Sequence changes in a nanobody designed against ADP-ribosylation factor

The target was a eukaryotic ADP-ribosylation factor: MGLTISSLFNRLFGKRQVRILMVGLDAAGKTTILYKLKLGEIVTTIPTIGFNVETVEYKNISFTVWDVGGQDKIRPLWRHYFQNTQGLIFVVDSNDKERIEESREELHKMLNEDELRDATLLVFANKQDLPNAMTAAELTDKLGLHNLRSRQWYIQATCATQGHGLYEGLDWLSNQLSKT

The starting nanobody, numbered sequentially along its chain, was: QVQLQESGGGLVQAGGSLRLSCAASGRNFSENAFGWFRQAPGKEREFVATIYSSGGSTYYTDSVKGRFTISRDNAKNTVYLQMNSLKPDDTAVYYCAAGAIYRGPSDEESTYDYWGQGTQVTVSS

In silico complex, binder last:
Amino acid sequence: MGLTISSLFNRLFGKRQVRILMVGLDAAGKTTILYKLKLGEIVTTIPTIGFNVETVEYKNISFTVWDVGGQDKIRPLWRHYFQNTQGLIFVVDSNDKERIEESREELHKMLNEDELRDATLLVFANKQDLPNAMTAAELTDKLGLHNLRSRQWYIQATCATQGHGLYEGLDWLSNQLSKT
Amino acid sequence: QVQLQESGGGLVQAGGSLRLSCAASGRNFSENAFGWFRQAPGKEREFVATIYSSGGSTYYTDSVKGRFTISRDNAKNTVYLQMNSLKPDDTAVYYCAAGAIYRGPSDEESTYDYWGQGTQVTVSS
């Protein structure tokens, strides 16, 4: 029995609603991570064809999850979910060298959204168990994280299927969010 | 644990050049990002430049871009700040700082865990 991720969010209890978005390209492991959080029932909503949203609510905290990189006409619908967002989790497949530039582009598009300007950024460098995965250090460079100013960010190596790294990343995120 | 010692400060005429060195001791020099900060008399300490370990990515505050160059020599465990075209406004105590490469932003003091004692740079008109 490892440490309980839900207990990290005790830091955030109170009347303030905390919204966290978790996004990334398809197949990055977002749904696996969401299940591993063990925060409650995952509810799937399909606002329109090609836009699937998974949500988990745990007390005053909500996680909302979708794939980036979809059709351009779907992107305006994302803005509804940007409102009052305090945390942004970006999940990347550390072994997918072919799509890392696409991940960088999608990440920075989101960070440039006015509604997300104050959101704290956590990057999960997922699938680190794979033998040829890019390291978190390489991904810091390839995702352009070192260029971010006025934004708190952290990159955490994870293996979602084994649950490795999730507690450490969320420990940092919840601590940052407790300071706001 | 990282210990940092700056050197290379001194008095220089405006328009001149100076190279600061930061000798690092301790574990895993290659796994740290390094930054330079400076504090002019009566002012708060401000960010100057940073260099990351992998890929050598660098970032500079706007007032020094094109004049200052940060670099690192992993074989010598040393970080450098080459300062060209110096101005009187560059007069300050310069501090070397080290921190983990997995968090940001690089221009905030709180990102850096280890600090040197500083070296004085004075630019005369």

All structures and binding outcomes described here were computed predictions rather than measurements.

The first variant, Y59N+S106F+E108D, came out ahead in the prediction and became the working design. Whereas the starting nanobody could not be placed reliably, F106 in CDR3 now lay against target H146 and W153, and D108 hydrogen-bonded to target Q152. N59 in CDR2 only grazed target H146, N147 and R149. The gain could not be assigned to any single change.

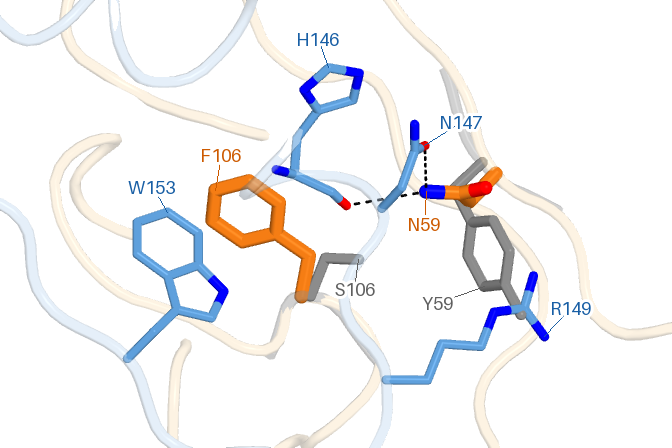
Y59N and S106F near target H146, N147, R149 and W153, with old side chains gray, new ones orange and target residues blue. Here and below, any dashes link polar atoms that lie close in one sampled model; some don't hold up in repeat predictions, and the text doesn't count them.

Y52N+Y102W+F106L was predicted to be severely damaging and was dropped. In the working design, Y52 in CDR2 had contacted target T140 and H146, Y102 in CDR3 target A136 and I155, and F106 target H146 and W153. Replacing these aromatic residues together left no dependable binding mode.

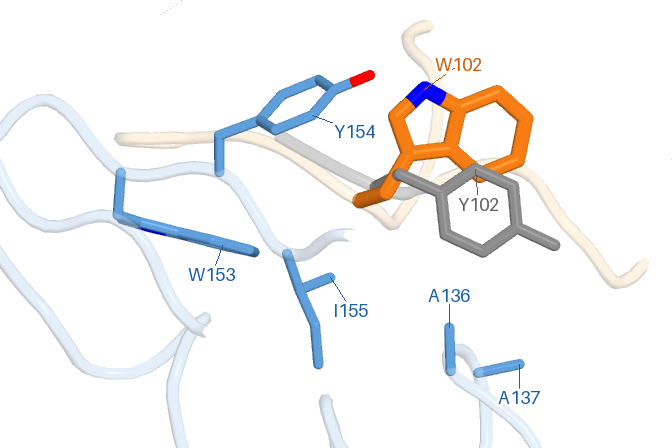
Y102W with target A136, A137, W153, Y154 and I155.

The calculation strongly disfavored P105Y. The CDR3 proline had nestled against the target loop from R149 to Q152, and the variant could not be positioned with confidence. Tyrosine may have been too bulky there, or CDR3 may have needed proline's rigidity.

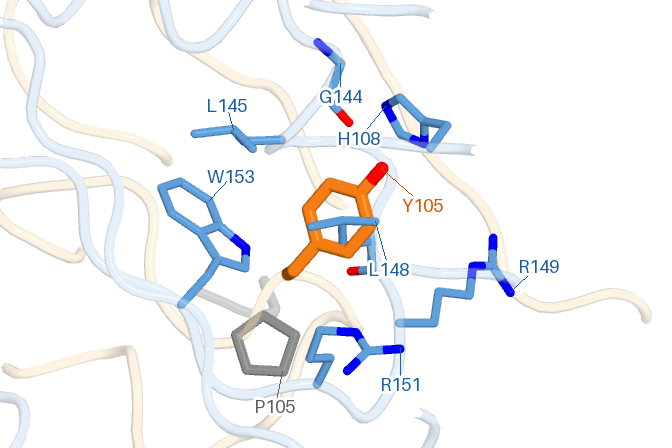
P105Y overlaid on the earlier pose, with target H108, G144, L145, L148, R149, R151 and W153.

S57N+F106W+D107K was expected to be a much weaker binder and yielded no reliable complex. S57 in CDR2 had hydrogen-bonded to target H146, which F106 also touched, and D107 had rested against target R149. Lysine beside that arginine could have been repulsive, although the larger side chains at 57 and 106 might equally have been responsible.

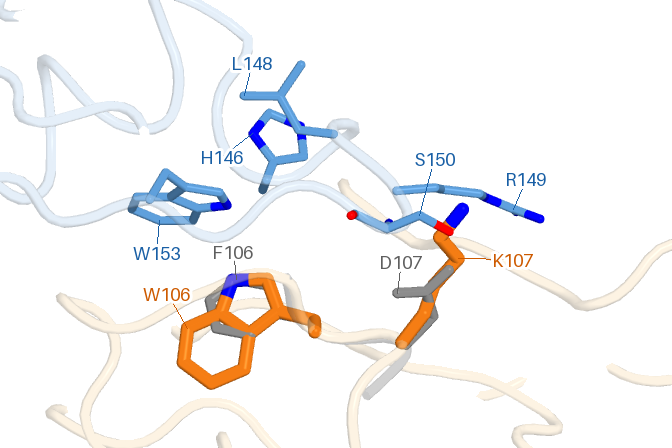
F106W and D107K overlaid on the earlier pose, with target H146, L148, R149, S150 and W153.

G104M fell far behind in the prediction, with no trustworthy placement. The backbone of this CDR3 glycine had hydrogen-bonded to that of target W153, a close approach that probably left little room for a side chain.

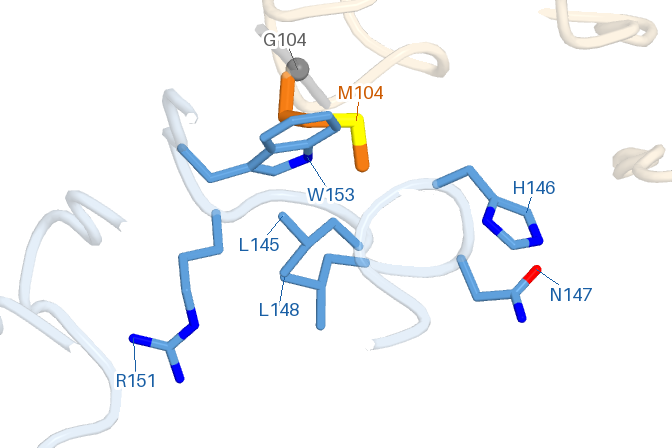
G104M overlaid on the earlier pose, with target L145, H146, N147, L148, R151 and W153.

Y102P was predicted to diminish binding sharply, and the nanobody's position became uncertain. Besides lying against target A136 and I155, Y102 had formed a main-chain hydrogen bond with the I155 backbone. Proline lacks an amide hydrogen and restricts the chain, so it was probably unable to pair with this target strand.

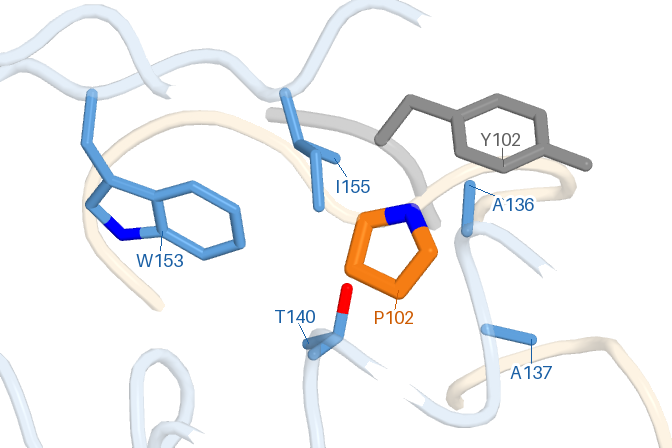
Y102P with target A136, A137, T140, W153 and I155.

The calculation strongly favored Y52W, which was carried forward. Tyrosine had packed against target T140 and H146 and hydrogen-bonded to T140. Tryptophan gave up that bond but kept the packing and extended it to target D141. Elsewhere, S57 gained a hydrogen bond to target N147, and I101 loosened its contact with target A137. The broader ring apparently suited this helical surface better than a hydroxyl did.

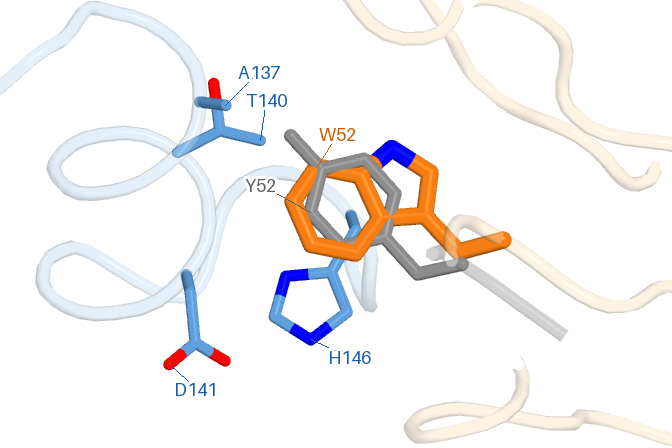
Y52W with target A137, T140, D141 and H146.

Y102R+P105Y+D108L came out far behind the new working design in the prediction, without a credible binding mode. It removed the aromatic ring beside target A136, A137 and I155, the proline against the target loop, and the carboxylate bonded to target Q152. P105Y alone had been similarly disruptive, so little could be inferred about the other changes.

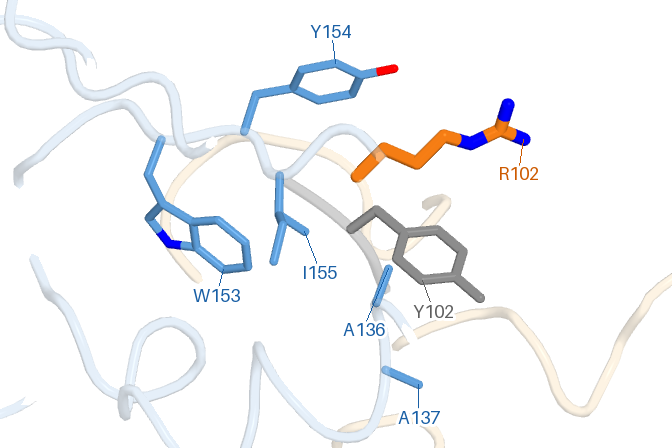
Y102R overlaid on the earlier pose, with target A136, A137, W153, Y154 and I155.

Y102N was expected to be a weaker binder and was not kept. Asparagine preserved the backbone hydrogen bond with target I155 but lost the packing against target A136, A137 and I155. The penalty was milder than with proline, suggesting that both strand pairing and coverage of this nonpolar patch contributed.

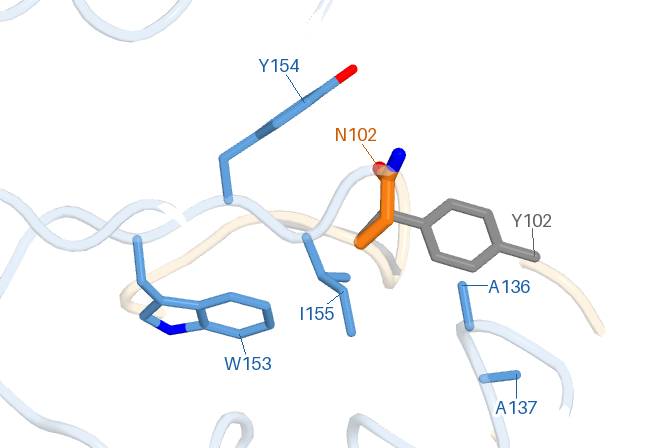
Y102N with target A136, A137, W153, Y154 and I155.

F106S, a return to the starting residue, was predicted to be highly damaging. Without the phenyl ring against target H146 and W153, no reliable complex emerged. This isolated F106 as an important part of the first variant, presumably because a small polar side chain could not cover those aromatic residues.

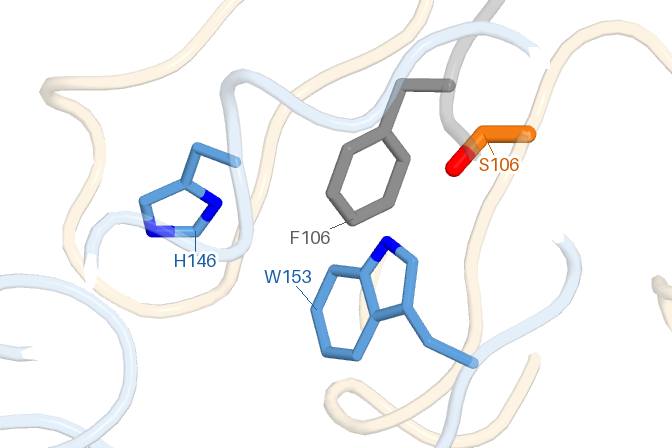
F106S with target H146 and W153.

R103I in CDR3 was heavily disfavored by the calculation. Arginine had lain against target Y154, and isoleucine touched both Y154 and W172. N59 gained a hydrogen bond to the target H146 backbone, S57 lost its bond to target N147, and framework K65 no longer sat near the like-charged target R149. These mixed shifts did not explain so large a penalty.

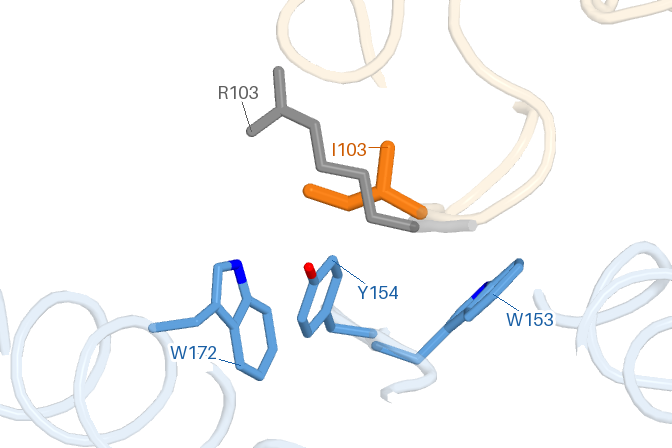
R103I with target W153, Y154 and W172.

A100S was predicted to boost binding and joined the working design. Neither residue at this CDR3 position made lasting contact with the target. K65 was no longer close to target R149, which may have eased repulsion, but the same had happened with R103I, so the contacts offered no clear explanation.

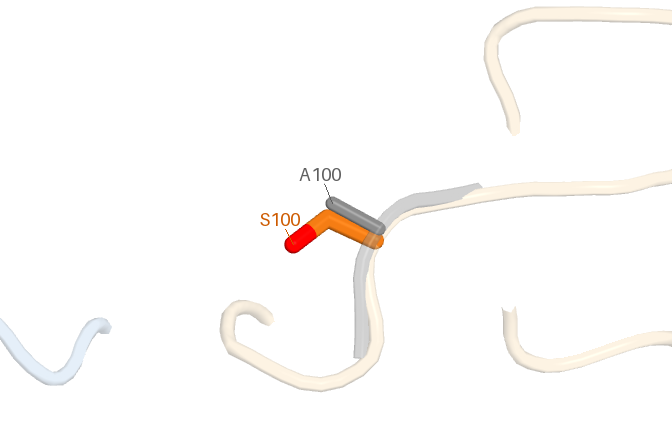
A100S, with no target residue close enough to be drawn.

Y102P, now made alongside W52 and S100, again came out far behind in the prediction and could not be placed dependably. The intervening gains apparently could not compensate for disturbing the packing against target A136, A137 and I155 and the backbone bond to I155.

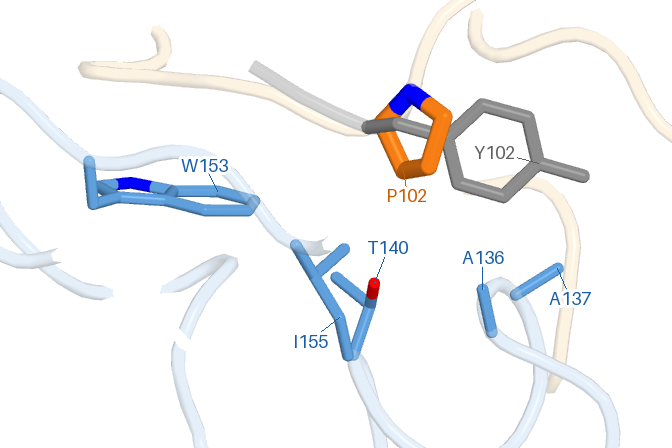
Y102P with target A136, A137, T140, W153 and I155.

S110I was expected to be a far weaker binder, and its orientation on the target was unresolved. This CDR3 serine had only brushed target Q152, too slight a contact to account for the result. A branched, nonpolar side chain might have altered the shape of CDR3.

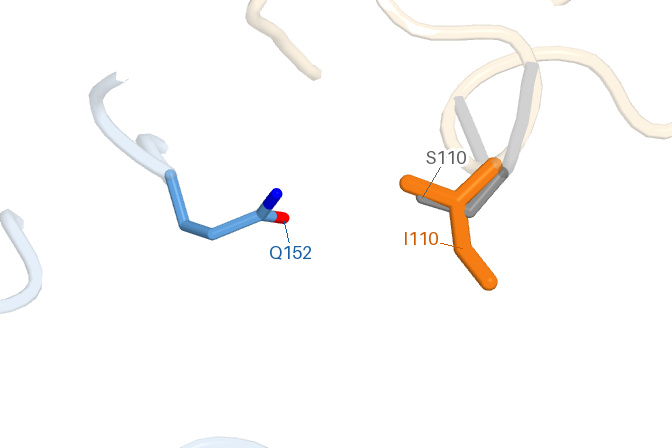
S110I overlaid on the earlier pose, with target Q152.

The reversion W52Y was predicted to diminish binding, so tryptophan stayed. Where W52 had spanned target T140, D141 and H146, tyrosine packed only against H146 and did not recover its earlier hydrogen bond. This again pointed to the value of the larger ring.

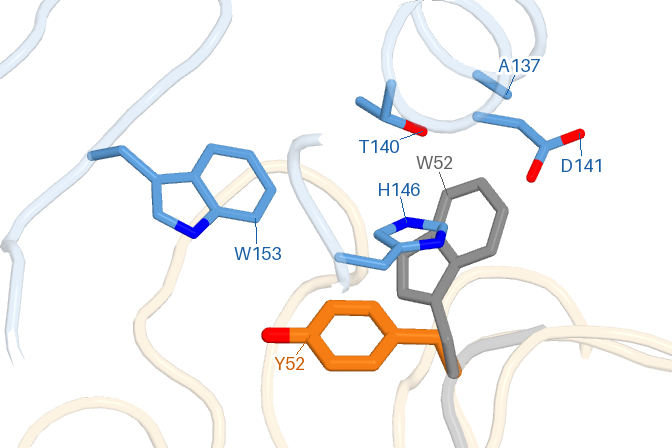
W52Y with target A137, T140, D141, H146 and W153.

I101L in CDR3 was disfavored by the calculation and was set aside. Isoleucine had lightly touched target A137, T140 and W153, and leucine no longer reached A137. N59 gained a hydrogen bond to target N147, while F106 shifted from target H146 and W153 to N147 and L148. The cost may therefore have arisen indirectly, through displacement of F106.

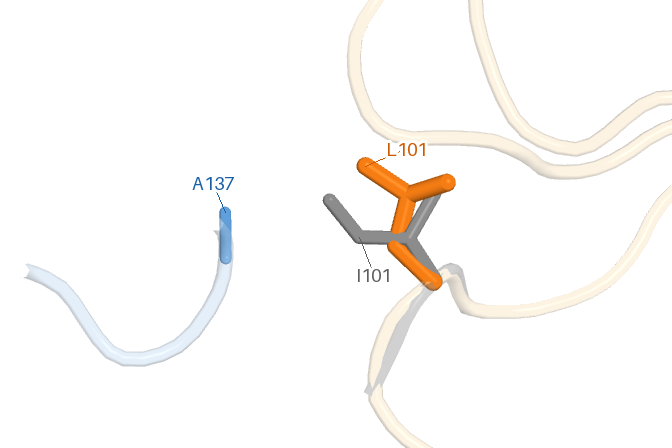
I101L with target A137.

The best design overall carried Y52W+Y59N+A100S+S106F+E108D. It had a confidently modelled interface and was expected to be a much stronger binder than the starting nanobody. Its sequence was: QVQLQESGGGLVQAGGSLRLSCAASGRNFSENAFGWFRQAPGKEREFVATIWSSGGSTNYTDSVKGRFTISRDNAKNTVYLQMNSLKPDDTAVYYCAAGSIYRGPFDDESTYDYWGQGTQVTVSS

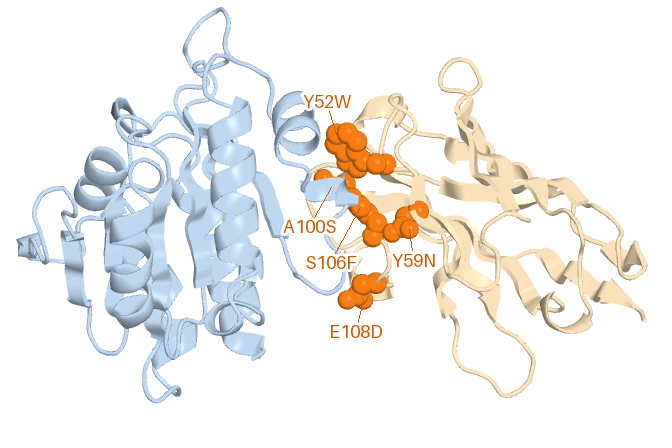
The whole final complex, with the target pale blue, the binder pale orange and side chains that differ from the start as orange spheres.

Overall, the predictions favored a CDR3 that paired its backbone with the target strand at W153 and I155, supported by aromatic packing. The preferred binder residues were tyrosine at 102 over target A136, A137 and I155, glycine at 104, proline at 105 against the target loop, and phenylalanine at 106 on target H146 and W153. Arginine was preferred to isoleucine at 103, where it finally lay against target Y154 and W172. Among the acidic residues, D107 formed a salt bridge with target R149 and D108 a hydrogen bond with target Q152, although neither was changed alone. In CDR2, the predictions favored a broad tryptophan ring at 52 across target T140, D141 and H146, accompanied by a hydrogen bond from S57 to target N147. Serine was favored at 100 despite having no steady contact. The calculation disfavored proline at 102, small polar residues at 102 or 106, and bulky ones at 104 or 105, as well as leucine at 101 and isoleucine at 110, where the original residues had scarcely met the target.